Side-chain substitutions in a minibinder against FliW

The starting design was a 67-residue, three-helix minibinder draped across the flagellar assembly factor FliW from Eubacteriales. All structures and binding effects here are model predictions, and experiments might show otherwise.

Target sequence: MNTRYFGDVPVDEKEIITFDSGIFGFEDKTKYMLLSFLDESGESSEDLFMCLQSTEDPDLAFIVMNPYFICADYNPYQMDEKFLSEIHLGQQTKHTVYCIAVVRDRFEDSTINLKCPIIINLENRQAKQFILEDSDYSMRHPVAERED

Starting binder: SLANFSDAQVRAMQERAGAFRALSREAVRRGQDRVVRFLERRLEQLGLDPAALGDIFARASGLEPPQ

Predicted structure:
Amino acid sequence: MNTRYFGDVPVDEKEIITFDSGIFGFEDKTKYMLLSFLDESGESSEDLFMCLQSTEDPDLAFIVMNPYFICADYNPYQMDEKFLSEIHLGQQTKHTVYCIAVVRDRFEDSTINLKCPIIINLENRQAKQFILEDSDYSMRHPVAERED
Amino acid sequence: SLANFSDAQVRAMQERAGAFRALSREAVRRGQDRVVRFLERRLEQLGLDPAALGDIFARASGLEPPQ
Repeated sequence: MNTRYFGDVPVDEKEIITFDSGIFGFEDKTKYMLLSFLDESGESSEDLFMCLQSTEDPDLAFIVMNPYFICADYNPYQMDEKFLSEIHLGQQTKHTVYCIAVVRDRFEDSTINLKCPIIINLENRQAKQFILEDSDYSMRHPVAERED
Repeated sequence: SLANFSDAQVRAMQERAGAFRALSREAVRRGQDRVVRFLERRLEQLGLDPAALGDIFARASGLEPPQ
């Protein structure tokens, strides 16, 4: 697949992440893959930021970050349990949490959407984006500010 | 919201998610600098002006460029 931001990238069907309802504002795209940002030597730094690339639209991608790196007590489970069951996620299920980030030229201007986490069930590769309506989390939390 | 998990349930689910110790501001900055450098190299490959970096970030993030 020739992607806008990563060039030509192989698509492995076994690694595709399926969103039941897509991502807010982009609900007609449901299939994504995670890409690492590589340096010029081809080394991956997969510990902070990843690219969530649509496999249905080569121009559609999101920069995502694990929110625990800046908010150790982050609680993305402030929802009705039935919404987690839509991706077959129980309390013992292996999963990953990402938040969409907006990366700006200045680090101080970069933000992360803590209010609308993406949870990926790692056992079946189903994902969903949630809205934590009862939380005080910001959609534009500064990445430069740690939440303790 | 119809349901609240207990503190113990939240901690258990956080462990299943592989929750990490928070990183220093400088470590997060270094991580972001890597993304910026990656996108700058992509701009050069496309023959685009570095000033277009804001447009790439907005489209990659699903947000508009800064004013």

Helix 1 lay against target Y68, Y77 and H95. Helix 2 ran from target F107 past F49 and F37 to the target's N-terminal loop, where helix 3 joined it at target Y5.

The first candidate was R16Q+V35L. Binder R16 had hydrogen-bonded to the backbone of target Q92 and H95, while V35 sat against target F37 and F49. Against the starting design, the variant lost heavily on predicted affinity. No reliable binding mode emerged, and neither substitution could be singled out.

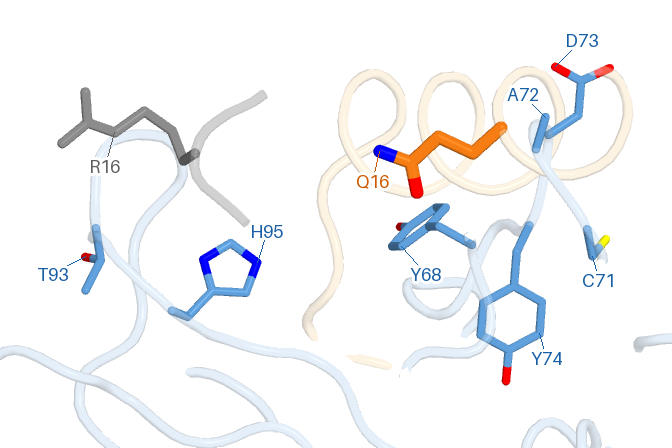
R16Q overlaid on the earlier pose near target Y68, T93 and H95, with the old side chain gray, the new one orange and target residues blue. These views use one predicted model apiece and draw its polar contacts as dashes; a bond that most other predictions lack is treated as absent in the text.

In L39F+G54P+I56M, binder L39 had grazed target I63, G54 had no lasting contact, and I56 rested on target Y5. Our calculations indicated that the trio favored complex formation, and it became the running best. F39 reached target Y5, F37 and I63, P54 brushed target D105, and M56 stayed on target Y5. Binder A60 also gained packing and a backbone hydrogen bond with target I63. Closer seating on this hydrophobic patch may explain the shared gain.

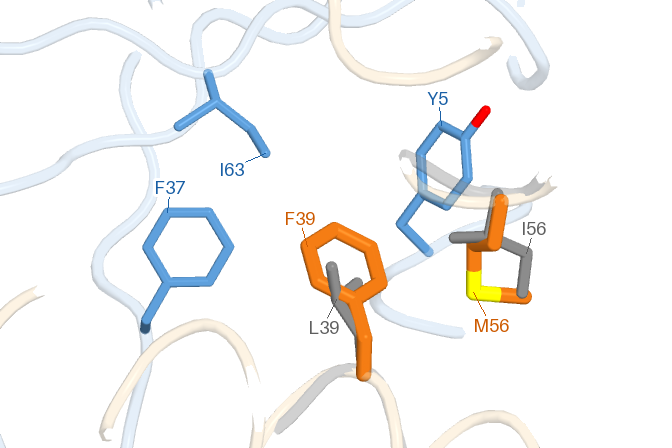
L39F and I56M with target Y5, F37 and I63.

M13Q changed a helix 1 methionine that lay against target Y77 and Q91. With it, the binder was expected to bind far less avidly. The glutamine turned to target Y68, H95 and V97, hydrogen-bonding to H95, while binder F5 and Q9 lost target E81 and Q91, respectively. The polar amide probably shifted the helix out of a seat that suited a nonpolar side chain.

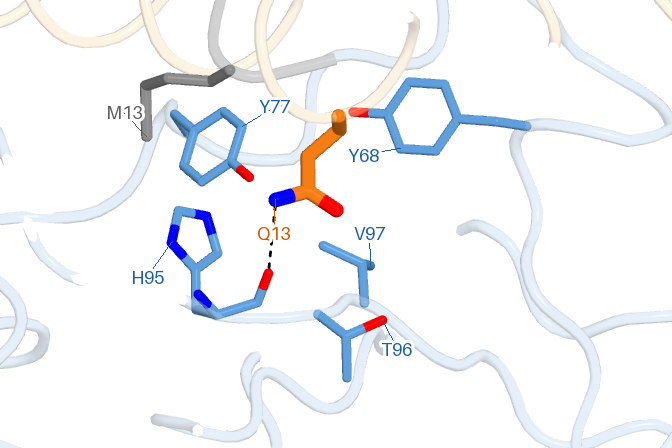
M13Q, with the old binder overlaid on the new pose, near target Y68, Y77, H95 and V97.

Next came V10A+F20I+R41K. Binder V10 had touched target N75, F20 lacked a steady partner, and R41 hydrogen-bonded to the target L38 backbone beside D39 and E40. The variant fell far behind the running best on computed affinity. A10 found target Y77 and I20 found target F69, but K41 held nothing consistently. Losing arginine's grip on that acidic loop plausibly contributed.

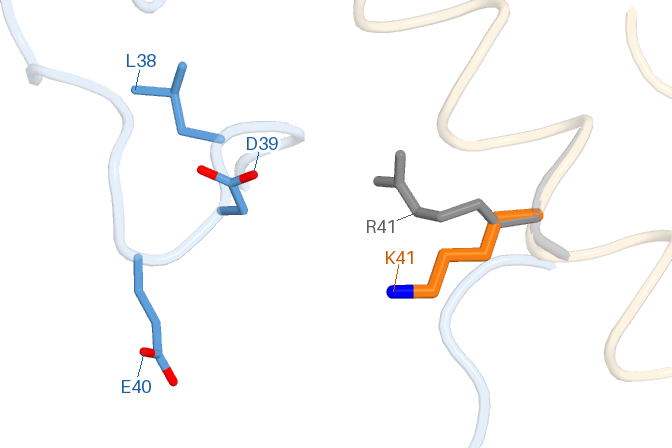
R41K with target L38, D39 and E40.

R42D replaced a helix 2 arginine that leaned on target Y5 and hydrogen-bonded to the backbone of target T3 and R4. Our calculations indicated that it strongly disfavored complex formation. No convincing pose remained, probably because aspartate is short and cannot donate hydrogen bonds to backbone carbonyls.

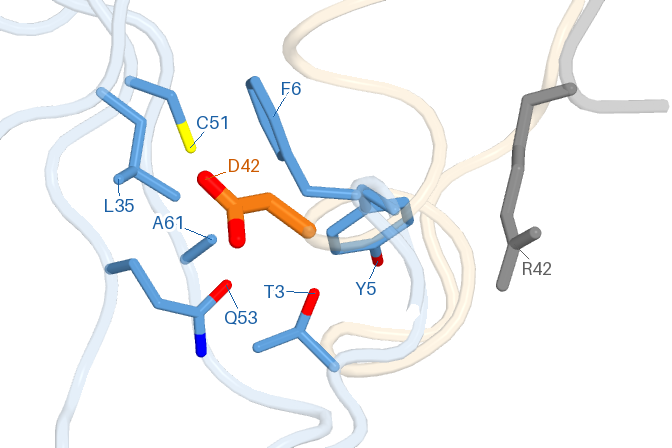
R42D overlaid on the earlier pose near target T3, Y5 and F6.

Q14F+G31V+A60V involved all three helices. Binder Q14 had contacted target Y68 and the Y74 backbone, G31 skimmed target L48 and F49, and A60 sat on target Y5 and I63. This binder was predicted to bind much less avidly, and it could not be placed reliably. A lost hydrogen bond or crowding by either branched valine could have been responsible.

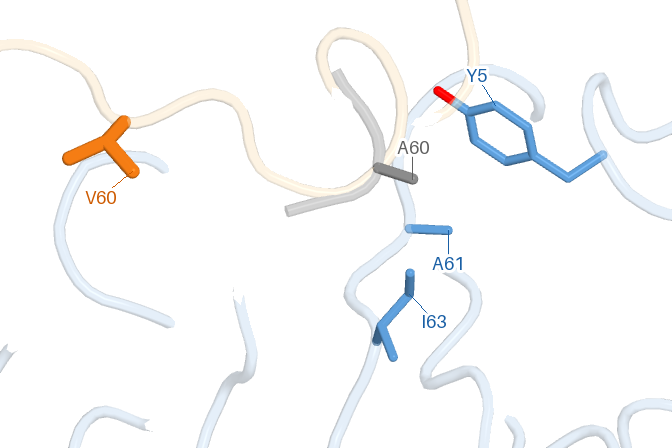
A60V overlaid on the earlier pose near target Y5, A61 and I63.

In R34M+F57P+E64K, binder R34 had hydrogen-bonded to target F37, E43 and S45, F57 lay on target V103 and R104, and E64 had no regular partner. Against the running best, modelled affinity dropped sharply, and the pose was uncertain. Methionine cannot replace arginine's hydrogen bonds, and proline may have distorted helix 3.

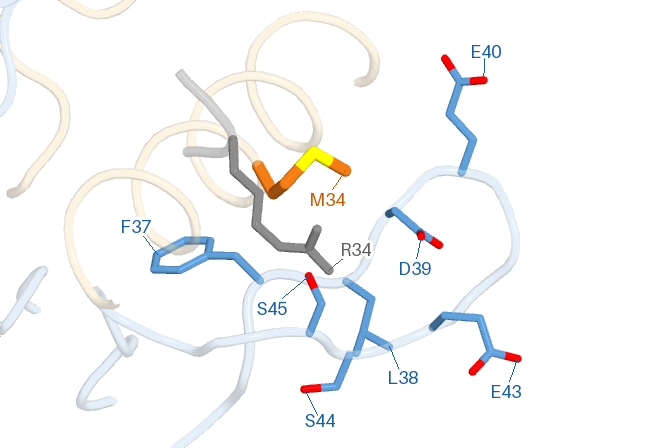
R34M overlaid on the earlier pose near target F37, D39, E43 and S45.

L23W+R29V+V35L altered three residues lying on aromatic rings: L23 on target F69, R29 on target F107 (with a salt bridge to E108), and V35 on target F37 and F49. The calculations weighed strongly against complex formation and gave no dependable pose. Extra bulk at 23 or 35 may not have fitted, though V35L was never tested alone.

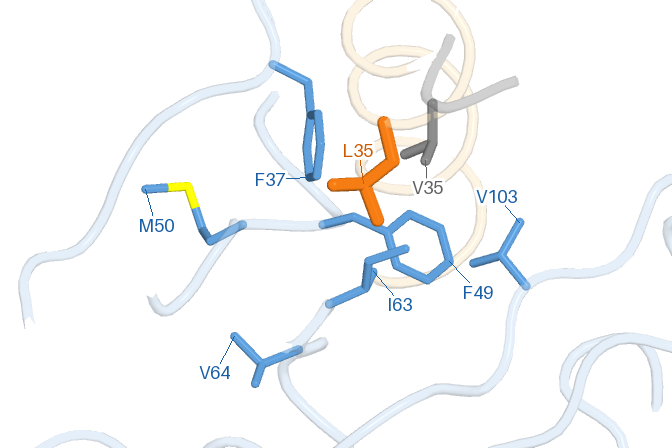
V35L overlaid on the earlier pose near target F37, F49 and V103.

M56R+F57D put charges where helix 3 had met target Y5, V103 and R104. The binder was expected to hold its target far more weakly. Its placement was unresolved, but burying charges against a ring and a valine would likely be costly.

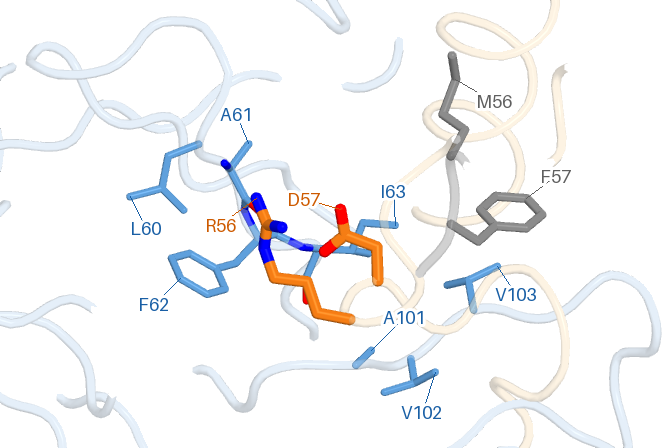
F57D and M56R overlaid on the earlier pose near target F62, I63 and V103.

A60M lengthened the alanine that rested on target Y5 and I63. The variant beat the running best on predicted affinity and was carried forward. M60 kept those contacts, including the backbone hydrogen bond, and added target A61 and F62, while binder F57 gained target I63. A flexible, unbranched chain apparently filled space that alanine left open, which the earlier valine may have been unable to do.

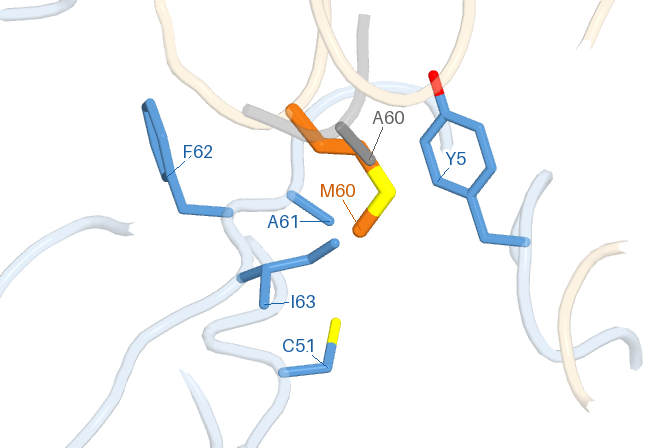
A60M with target Y5, A61, F62 and I63.

F39I+F57L removed two binder rings, F39 from target Y5 and F37, and F57 from target I63 and V103. Our calculations indicated that the pair favored complex formation, making it the running best. I39 had no persistent contact, L57 lay on target V103 and R104, and binder M60 exchanged target A61 and F62 for F37. Smaller neighbors may have let the methionine settle differently, and the ring at 39 was evidently dispensable here.

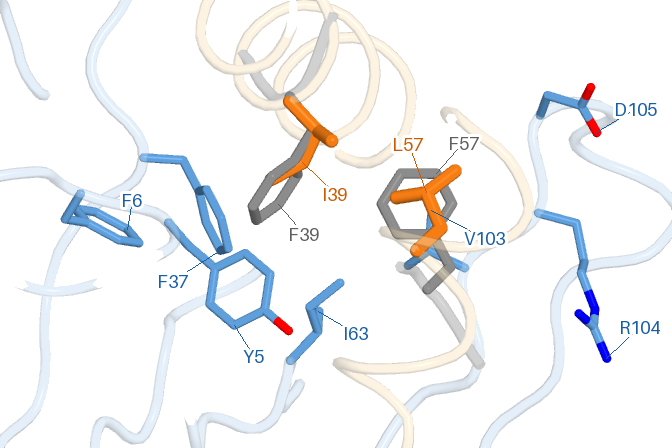
F57L and F39I with target Y5, F37, I63, V103 and R104.

In V28A+L57M, binder V28 had spanned target I70 and F107, and L57 touched target V103 and R104. The variant was predicted to bind far less avidly. Of those target residues, A28 kept only F107 and M57 only V103, so thinner packing at either site was a likely cause.

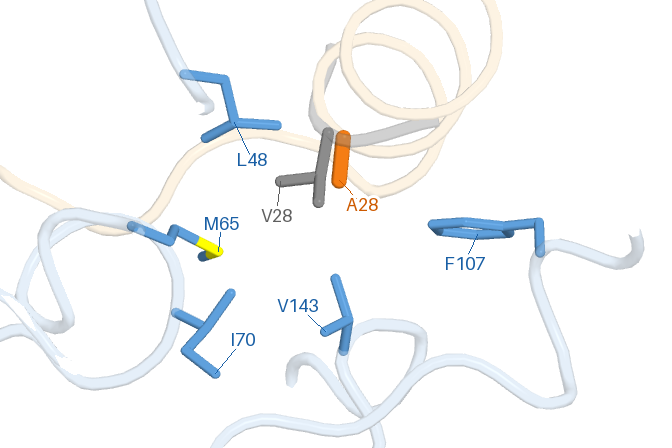
V28A with target L48, I70 and F107.

R42M+L57Y exchanged the arginine bonded to the target T3 and R4 backbone and the leucine on target V103 and R104. Against the running best, it lost badly on computed affinity, with no trustworthy pose. As with R42D, missing hydrogen-bond donors offered an explanation, although the tyrosine may also have mattered.

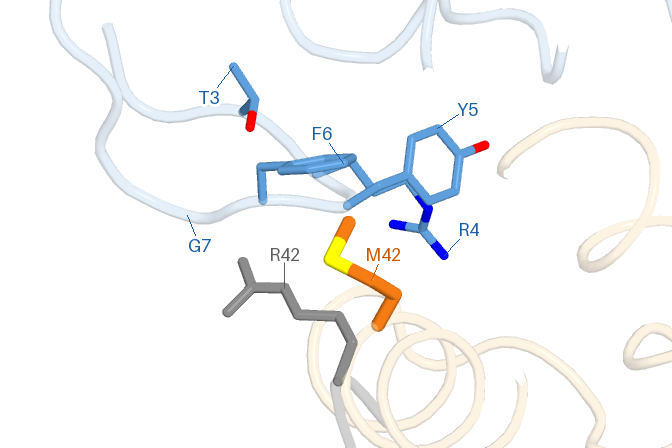
R42M overlaid on the earlier pose near target T3, R4 and Y5.

In S1L+Q32W+E64T, only Q32 had been steadily engaged, nestling among target F49, V103 and F107 and bonding to the target R104 backbone. Our calculations indicated that the set disfavored complex formation. W32 gained target D105, R106 and S110 but lost V103, L1 bonded to target D80 through its backbone, and T64 stayed free. Far from the tryptophan, binder F5 and R16 lost contacts, perhaps outweighing the local gains.

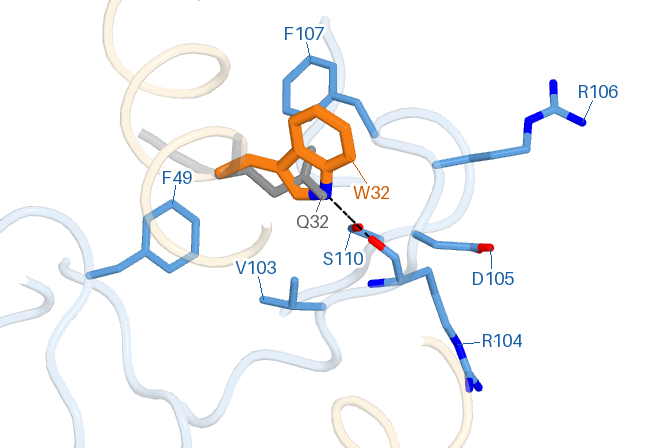
Q32W with target F49, V103, D105, F107 and S110.

For F5Y+R59Y+S61K, binder F5 had lain on target Y77, E81 and L84, R59 grazed target Y5 and A61, and S61 touched target V102. The binder was expected to bind less avidly. Its new tyrosine at 5 added target Q91, Y59 only brushed target Y5, and K61 met target F62 and paired with the target A61 backbone. Binder M60 lost its backbone bond to target I63, possibly a poor trade.

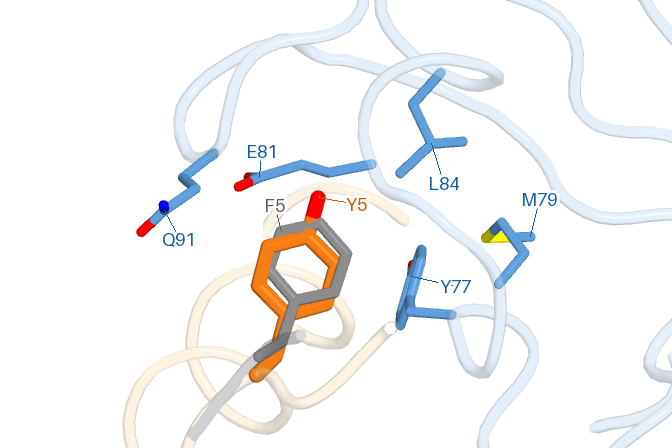
F5Y with target Y77, E81, L84 and Q91.

R29K changed the arginine that lay on target F107 and formed a salt bridge with target E108. It roughly tied the running best on predicted affinity and was not kept. Lysine retained the ring contact without the bridge, suggesting that the bridge added little, perhaps because binder R25 also paired with target E108.

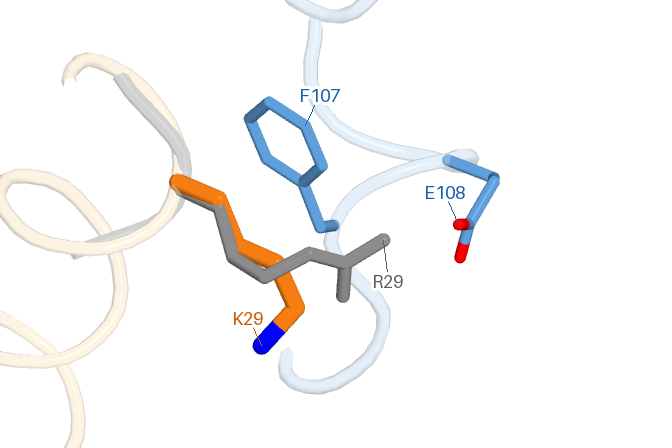
R29K with target F107 and E108.

The best design overall carried L39I+G54P+I56M+F57L+A60M and was predicted to bind far better than the start, with a confidently modelled interface.

Final binder: SLANFSDAQVRAMQERAGAFRALSREAVRRGQDRVVRFIERRLEQLGLDPAALPDMLARMSGLEPPQ

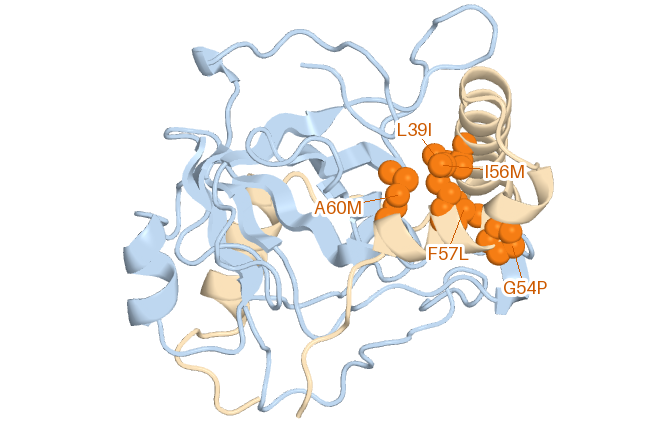
The whole final complex, with the target pale blue, the binder pale orange and side chains that differ from the start as orange spheres.

Against FliW, the predictions favored a nonpolar face on helix 3: methionine at 60 reaching target Y5, F37 and I63 with its backbone bond intact, methionine at 56 on target Y5, and leucine at 57 on target V103, accompanied by isoleucine at 39. Of these, only the gain at 60 was isolated. Single substitutions also argued for keeping binder M13 against target Y77 and binder R42 on the target's N-terminal backbone, whereas position 29 accepted arginine or lysine.

With less certainty, since the evidence came from combinations, the predictions favored arginines at 34 and 41 beside the target's acidic loop, valines at 28 and 35 on its aromatic rings, and glutamines at 14 and 32. They argued against charges at 56 and 57, proline at 57, and added bulk at 23, 31, 32 or 35.